# Fitting an antibody to a rhododendron PB1 domain

The surface this antibody covers spans a helix, the loop that follows it and neighboring strands of a PB1 domain-containing protein from Rhododendron griersonianum. All structures and outcomes here are a model's predictions, plausible but untested by experiment.

Target sequence: MSTTPRKLMCFCYSGGERMANADGSLGKYMGGVSEATVIEDGISFEELVVKICSRMDMSPDGKSLFYSTSKDKSKHLHMRDVDGVSMMFYLNEDEVDIFVEEETLANTPKECNISSSDTILKRLLF

Starting antibody variable domains: VH: EVQLVESGPSLVKPSQTLSLTCSVTGDSITSGSGNWIRKFPGNKLEFMGYINPGGSTSYKPSLKSRISITRDTSKNQYFLQLNSVTAEDTATYYCARKTYYSRDSPGGMEYWGQGTSVTVSS VL: DIQMTQTTSSLSASLGDGITISCRASQDILDDLNWYQQKPDGTVKLLIYYADNLESGVPSRFSGSGSGTDYSLTISNLEQEDIATYFCQQRISESRTFGGGTKLEIK

In silico complex, binder last:
Amino acid sequence: MSTTPRKLMCFCYSGGERMANADGSLGKYMGGVSEATVIEDGISFEELVVKICSRMDMSPDGKSLFYSTSKDKSKHLHMRDVDGVSMMFYLNEDEVDIFVEEETLANTPKECNISSSDTILKRLLF
Amino acid sequence: EVQLVESGPSLVKPSQTLSLTCSVTGDSITSGSGNWIRKFPGNKLEFMGYINPGGSTSYKPSLKSRISITRDTSKNQYFLQLNSVTAEDTATYYCARKTYYSRDSPGGMEYWGQGTSVTVSS
Amino acid sequence: DIQMTQTTSSLSASLGDGITISCRASQDILDDLNWYQQKPDGTVKLLIYYADNLESGVPSRFSGSGSGTDYSLTISNLEQEDIATYFCQQRISESRTFGGGTKLEIK
């Protein structure tokens, strides 16, 4: 029914890597765990992390989420807040690949639309 | 076909450690999670904890201080240790294995062992 | 801990009838709810995962529904083999709590 929020089929991956086929095309995700779930538009970022991690039998603590787009499966876009979730729904129509990775200092948000001095100030205020 | 068999003692004395083994055939345990569940007299079920494909564990908070779940991937086995048992730990103990969906697999299957009865009594 | 409540502890029904078993969570569990069947001999089988997905090999007369905090298992066209106790389980938290169970008897 049109009153139901839009849905995406999520294929979730953790602990492995996407391999290239012999012809150079993207191949299977190897060496890790994969799972599938349906998510509805309007889910919060925190709920999305918990939902995916519970399906994959892992703690949501210290996890980062990334996604690809249906038009470019090689993309690895960092999703870290409600705006990131909204962008994922905007860029994908029916399904999405989501990657769950351990949060590290290298995965800490470095970029923003603001100068590097403003970025450091934002970190101090959090 | 994936099969799980629990084994261990049927009688344990209070204050001792309950040790159980879950032997898995039909697939590698590194492709799924191992779970331990128990059923008390009176038919109440309690989830105890899991060990995931990467070897990380999660435990029910009320058991965390006295439970340990491990595995031996070369033997394709899961293990449960429950320390300092009392009569309240008398139950049938089950292991269960969950696999995961993928684009190429129906996945999401969950397989249970038949359970093993353990009595804690003086 | 997230509490899982099955208010009906036992049911009695006739062959061929339909029944609905209710399960309520103390908070939103994001559809991460399983239904299990435990036969009188102690064997346990997953019936429904993620609220409404039928496990492979489970008859289509079983179905699940619900969202948020309120979930249901429906069994249509009851058969003798459906004599069992039915449990819901939330899996969103570390406690992965089961409901108290609903025992089904068939007259």
């Amino acid at each position: 029914m049109s009153t139901t929020p839009r849905k995406l089929m999520c294929f979730c991956y953790s602990g492995g890597e996407r391999m290239a086929n012999a012809d150079g095309s993207l191949g299977k995700y190897m060496g890790g765990v994969s799972e599938a779930t349906v998510i509805e538009d309007g889910i919060s970022f925190e709920e999305l992390v918990v939902k995916i991690c519970s399906r994959m039998d892992m703690s949501p603590d210290g996890k980062s989420l990334f996604y690809s787009t249906s038009k470019d499966k090689s993309k690895h876009l960092h999703m870290r807040d409600v705006d990131g979730v909204s962008m994922m729904f905007y860029l994908n129509e029916d399904e999405v690949d989501i990657f769950v990775e351990e949060e590290t200092l290298a995965n800490t948000p470095k970029e923003c639309n603001i100068s590097s001095s403003d970025t450091i100030l934002k970190r101090l205020l959090f | 076909e994936v099969q799980l068999v629990e084994s261990g003692p049927s009688l344990v004395k209070p204050s001792q450690t309950l040790s159980l083994t879950c032997s898995v055939t039909g697939d590698s345990i590194t492709s799924g999670s191992g779970n331990w569940i128990r059923k008390f007299p009176g038919n109440k079920l309690e989830f105890m904890g899991y060990i995931n494909p990467g070897g990380s564990t999660s435990y029910k908070p009320s058991l965390k201080s006295r439970i340990s779940i491990t595995r031996d991937t070369s033997k394709n086995q899961y293990f449960l240790q429950l320390n300092s048992v009392t009569a309240e730990d008398t139950a049938t103990y089950y292991c269960a294995r969950k696999t995961y969906y993928s684009r190429d697999s129906p996945g999401g299957m969950e397989y249970w062992g038949q359970g093993t009865s353990v009595t804690v009594s003086s | 801990d997230i509490q899982m409540t099955q208010t009906t502890s036992s049911l009695s029904a006739s062959l061929g009838d339909g029944i609905t078993i209710s399960c309520r969570a103390s908070q939103d569990i994001l559809d991460d709810l399983n239904w299990y069947q435990q036969k009188p001999d102690g064997t346990v089988k997953l019936l429904i995962y993620y609220a409404d997905n039928l496990e492979s090999g489970v008859p289509s007369r079983f179905s699940g529904s619900g969202s948020g905090t309120d979930y249901s298992l429906t069994i249509s066209n009851l058969e003798q083999e459906d004599i069992a106790t039915y449990f819901c389980q939330q899996r969103i938290s570390e406690s992965r709590t089961f409901g108290g169970g609903t025992k089904l008897e068939i007259k």

Numbering is sequential along each chain. Each mutant is built from and compared with the incumbent, the best design so far.

## 1. Heavy-chain Y101F and D104G

Problem: Heavy-chain Y101 hydrogen-bonds through its backbone to target strand residues S34 and E35, while D104 forms a salt bridge with target K28. What do Y101F and D104G do?

Solution: Predicted binding is weaker, and the starting design stays. F101 keeps most of the backbone bonding and adds packing on target A36, but G104 has no steady contact. The lost salt bridge may be the cost.

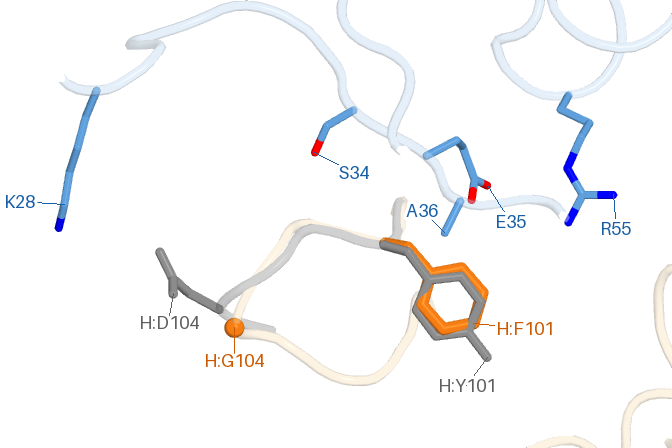
Heavy-chain Y101F and D104G near target K28, S34 and E35, with old side chains gray, new ones orange and target residues blue. Only one of the repeated predictions is pictured each time, with dashes for its possible hydrogen bonds; the text follows the consensus of the predictions, so the two can differ.

## 2. Heavy-chain S33N and S105Q

Problem: Heavy-chain S33 hydrogen-bonds to target loop residue D57, and S105 has no steady contact. How do the larger amides of S33N and S105Q fare?

Solution: The calculation strongly disfavors them, and they are dropped. The model cannot place the antibody reliably, so there are no new contacts to read. Either amide might fit poorly.

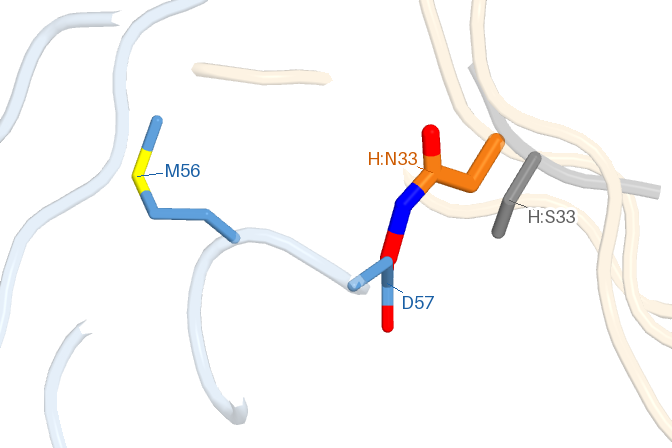
Heavy-chain S33N beside target M56 and D57.

## 3. Heavy-chain S33Y and light-chain R91M

Problem: Heavy-chain S33 and light-chain R91 both engage target D57, by a hydrogen bond and a salt bridge respectively. What follows from S33Y with R91M?

Solution: The pair is predicted to be very harmful and is discarded. No dependable pose emerges. Methionine cannot offset the aspartate's charge, and tyrosine may crowd the loop.

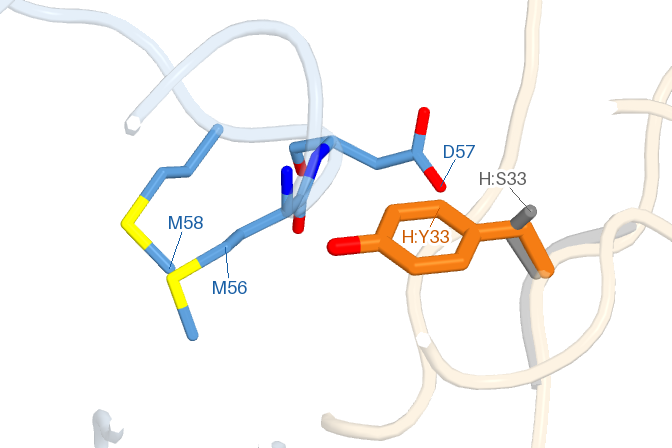
Heavy-chain S33Y overlaid on the incumbent's pose, with target M56, D57 and M58.

## 4. Heavy-chain P53D and Y100D

Problem: Heavy-chain P53 and Y100 both rest against target V33. Y100 also contacts target E35 and M56 and hydrogen-bonds to D57. How do P53D and Y100D compare?

Solution: Predicted binding is much weaker, so the incumbent stands. The mutant's placement is uncertain. The aspartates probably sacrifice nonpolar packing while bringing negative charge toward an acidic patch.

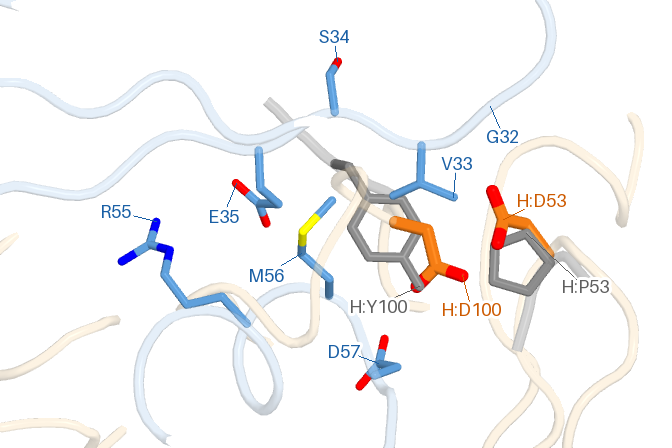
Heavy-chain P53D and Y100D overlaid on the incumbent's pose, near target V33, E35 and D57.

## 5. Heavy-chain K98I and light-chain R96E

Problem: Heavy-chain K98 forms salt bridges with target E35 and D57. Light-chain R96 also pairs with D57 and bonds to the target S54 backbone. What is the effect of K98I with R96E?

Solution: The combination is computed to be highly unfavorable and is set aside. The model finds no convincing arrangement, plausibly because D57 loses positive partners and faces a repelling glutamate.

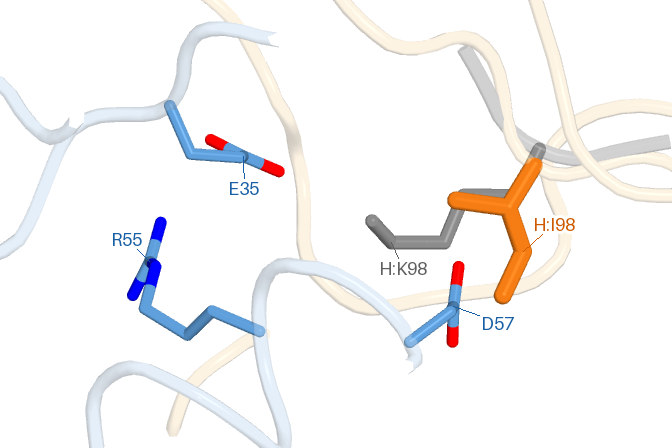
Heavy-chain K98I overlaid on the incumbent's pose, with target E35, R55 and D57.

## 6. Heavy-chain P53F and K98Q

Problem: Heavy-chain P53 touches target V33, and K98 pairs with target E35 and D57. What happens with P53F and K98Q?

Solution: This mutant is heavily disfavored by the calculation, leaving the starting design in place. Its binding geometry is unresolved. Glutamine gives up the salt bridges, and phenylalanine may compound that by being too bulky for proline's place.

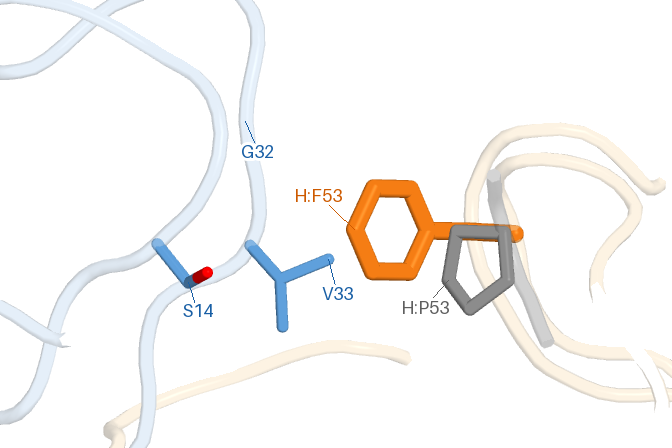
Heavy-chain P53F overlaid on the incumbent's pose, with target S14, G32 and V33.

## 7. Heavy-chain S33V and light-chain D32E

Problem: Heavy-chain S33 hydrogen-bonds to target D57, and light-chain D32 to S54 on the target helix. What do S33V and D32E bring?

Solution: Predicted binding is stronger, and this mutant becomes the incumbent. Heavy-chain V33 packs against D57, so serine's hydrogen bond appears dispensable. Light-chain E32 keeps the S54 bond, lies against target K51 and R55, and forms a salt bridge with R55. Light-chain L30 also gains contact with K51. Glutamate's extra methylene probably supplies useful reach, though either mutation could contribute.

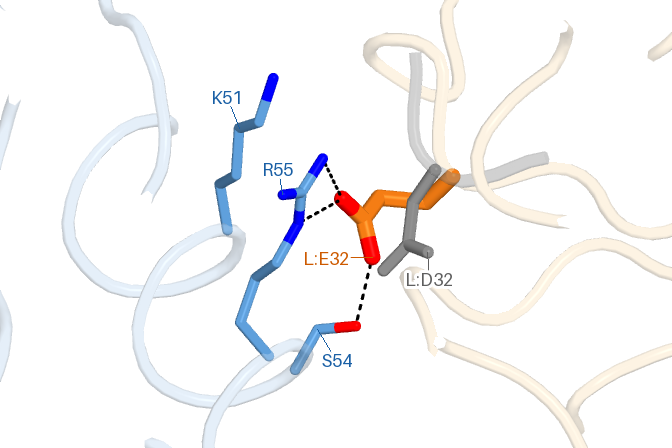
Light-chain D32E beside target K51, S54 and R55.

## 8. Light-chain L30A and I92P

Problem: Light-chain L30 lies against target E47 and K51, and I92 against target V50 and K51, all on the helix. How does the design respond to L30A and I92P?

Solution: The calculation finds the pair very unfavorable, and neither is kept. No trustworthy complex is obtained. Both mutations likely reduce nonpolar cover of the helix, and proline may distort its own loop.

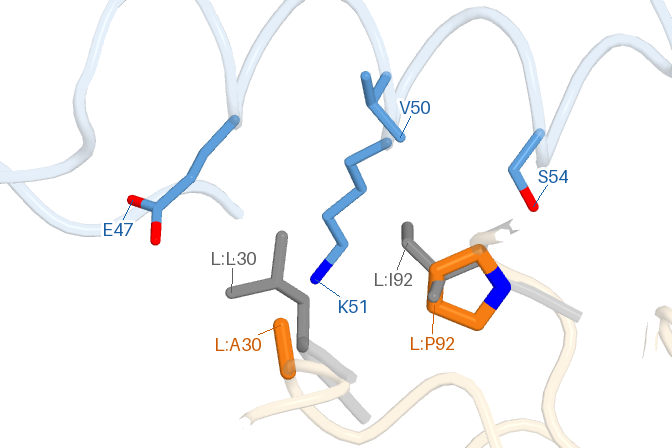
Light-chain L30A and I92P overlaid on the incumbent's pose, with target E47, V50 and K51.

## 9. Light-chain Y50W and R91Q

Problem: Light-chain Y50 rests on target R55, while R91 bonds to the target S54 backbone and pairs with D57. Where do Y50W and R91Q lead?

Solution: They lead to far weaker predicted binding, and the incumbent holds. The docking is too uncertain to interpret. As in mutant 3, removing R91's charge is a plausible cause, but the larger tryptophan could also interfere.

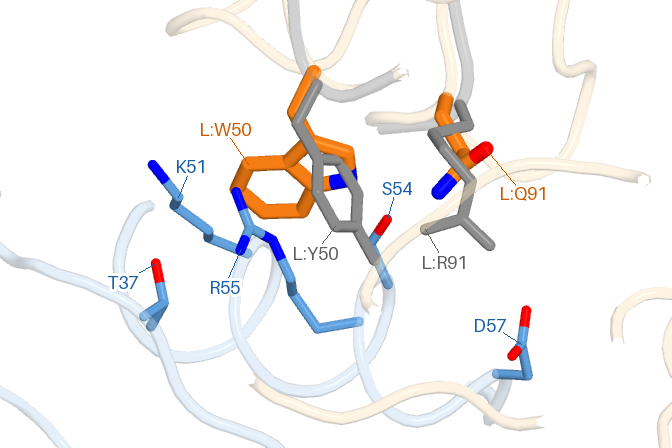
Light-chain Y50W and R91Q overlaid on the incumbent's pose, near target S54, R55 and D57.

## 10. Heavy-chain Y101K and S102Y

Problem: In the incumbent, heavy-chain Y101 only grazes target S34 and E35, and S102 only grazes S34. What comes of Y101K with S102Y?

Solution: The calculation favors this mutant, making it the new incumbent. K101 remains marginal, but Y102 packs on S34. Heavy-chain Y100 bonds to the S34 backbone while giving up packing on E35 and bonds to target M56 and D57. Heavy-chain S105 gains a backbone bond to E35. The loop seems to settle differently along the strand, an effect that cannot be assigned to either mutation alone.

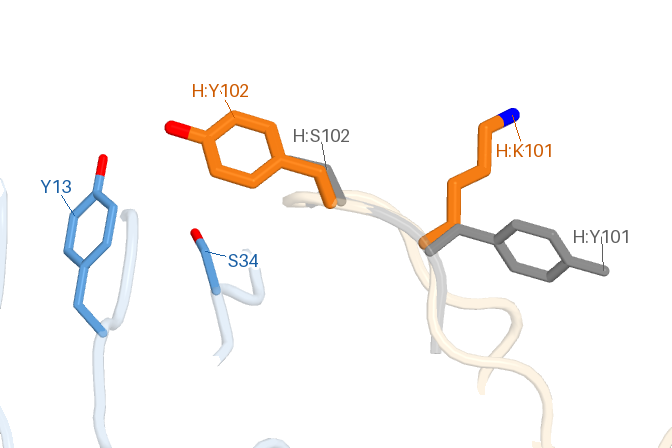
Heavy-chain Y101K and S102Y near target Y13 and S34.

## 11. Heavy-chain Y102S and light-chain E32D

Problem: Heavy-chain Y102 packs on target S34, and light-chain E32 contacts target K51, S54 and R55. What happens when Y102S and E32D restore the original residues?

Solution: Predicted binding falls sharply, so Y102 and E32 stay. D32 holds only the S54 bond, and S102 hardly reaches the target. Heavy-chain Y100 and R103 lose their bonds to the S34 backbone, though they gain contacts elsewhere. At least one of the larger side chains evidently matters, probably through its reach.

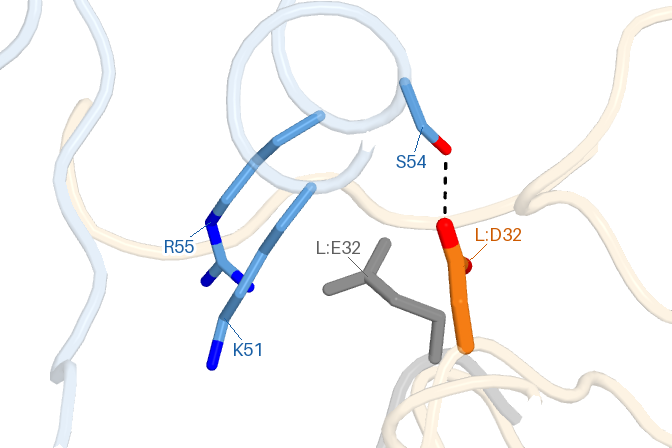
Light-chain E32D beside target K51, S54 and R55.

## 12. Heavy-chain S105Q and light-chain E32Y

Problem: Heavy-chain S105 now hydrogen-bonds to target E35, and light-chain E32 forms its salt bridge with target R55. How do S105Q and E32Y fare?

Solution: Together they are predicted to do substantial harm and are not retained. The model settles on no credible pose. Tyrosine cannot form the salt bridge, and S105Q, also present in mutant 2, may be too long for its site.

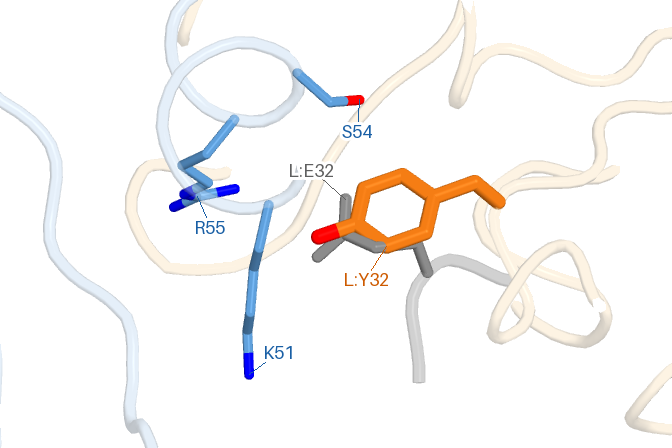
Light-chain E32Y beside target K51, S54 and R55.

## 13. Heavy-chain Y102D and S105N

Problem: Heavy-chain Y102 lies against target S34, while S105 bonds to target E35 through both backbone and side chain. What do Y102D and S105N change?

Solution: The result is computed to be unfavorable, and the incumbent remains. D102 scarcely meets S34, and N105 keeps only a side-chain bond to E35. Heavy-chain Y100 returns to its earlier partners, and both it and R103 lose their S34 backbone bonds. This suggests that Y102, S105 or both stabilize the loop along the strand.

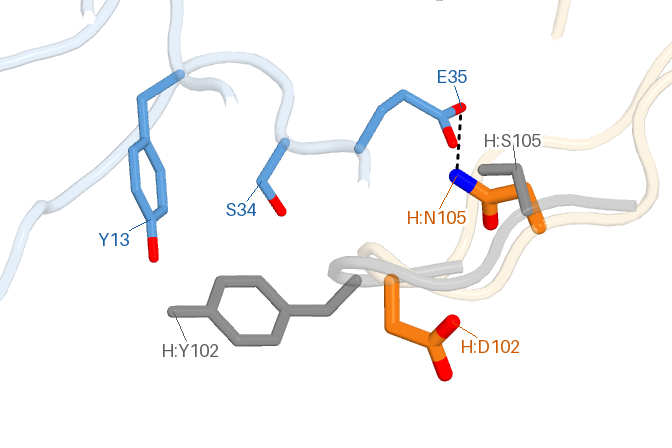
Heavy-chain Y102D and S105N near target Y13, S34 and E35.

## 14. Heavy-chain K98Q and light-chain Y50Q

Problem: Heavy-chain K98 packs against target D57 and forms a salt bridge with it, and light-chain Y50 rests on target R55. What is the result of K98Q with Y50Q?

Solution: Predicted binding weakens, and neither mutation is adopted. Q50 still packs on R55 and adds a hydrogen bond to target T37, but Q98 makes only faint contact with E35 and D57. Some heavy-chain bonds to the strand also disappear. The lost charge is a likely cause, consistent with mutants 5 and 6.

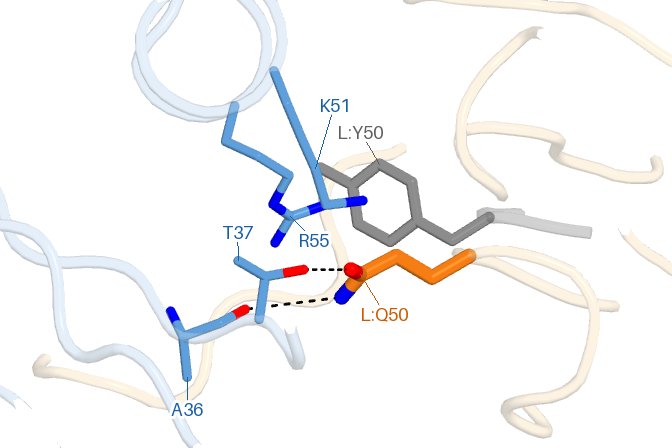
Light-chain Y50Q near target T37, K51 and R55.

## What this target wants

The best design is mutant 10, carrying heavy-chain S33V, Y101K and S102Y and light-chain D32E. Its predicted binding is much stronger than the starting design's, and its interface is modelled with confidence.

Final sequence: VH: EVQLVESGPSLVKPSQTLSLTCSVTGDSITSGVGNWIRKFPGNKLEFMGYINPGGSTSYKPSLKSRISITRDTSKNQYFLQLNSVTAEDTATYYCARKTYKYRDSPGGMEYWGQGTSVTVSS VL: DIQMTQTTSSLSASLGDGITISCRASQDILDELNWYQQKPDGTVKLLIYYADNLESGVPSRFSGSGSGTDYSLTISNLEQEDIATYFCQQRISESRTFGGGTKLEIK

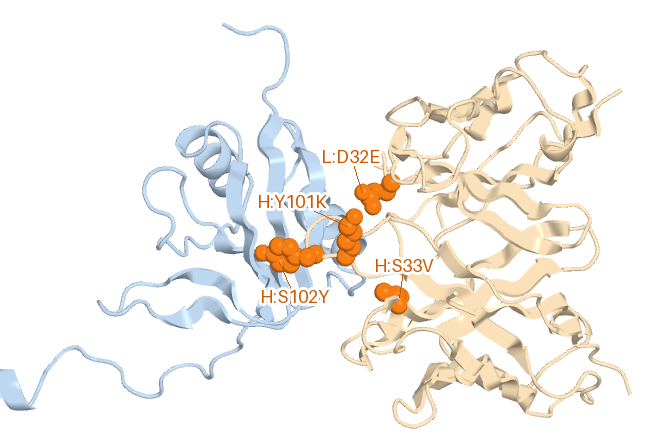
The final complex, with the target pale blue, the antibody pale orange and side chains that differ from the start as orange spheres.

Because mutations came in pairs, preferences at single positions are inferences. Around target D57, the predictions favor positive charge from heavy-chain K98 and light-chain R91 and R96, with a compact valine at heavy-chain 33. Heavy-chain Y50 and N52, never varied, bond to that loop's backbone.

On the helix, they favor glutamate at light-chain 32 to reach target R55, beside the packing of light-chain Y50, and nonpolar bulk at light-chain 30 and 92 over target E47, V50 and K51.

Along the strands, they favor heavy-chain tyrosines at 100 and 102 against target V33 and S34, and a small serine at 105 bonding to E35. Heavy-chain R103, also never varied, contacts target F11 and Y13.

The predictions argue against neutralizing D57's partners, adding acids near target E35 and D57, trimming the side chains that cover the helix, or placing long or bulky residues at heavy-chain 33, 53 and 105.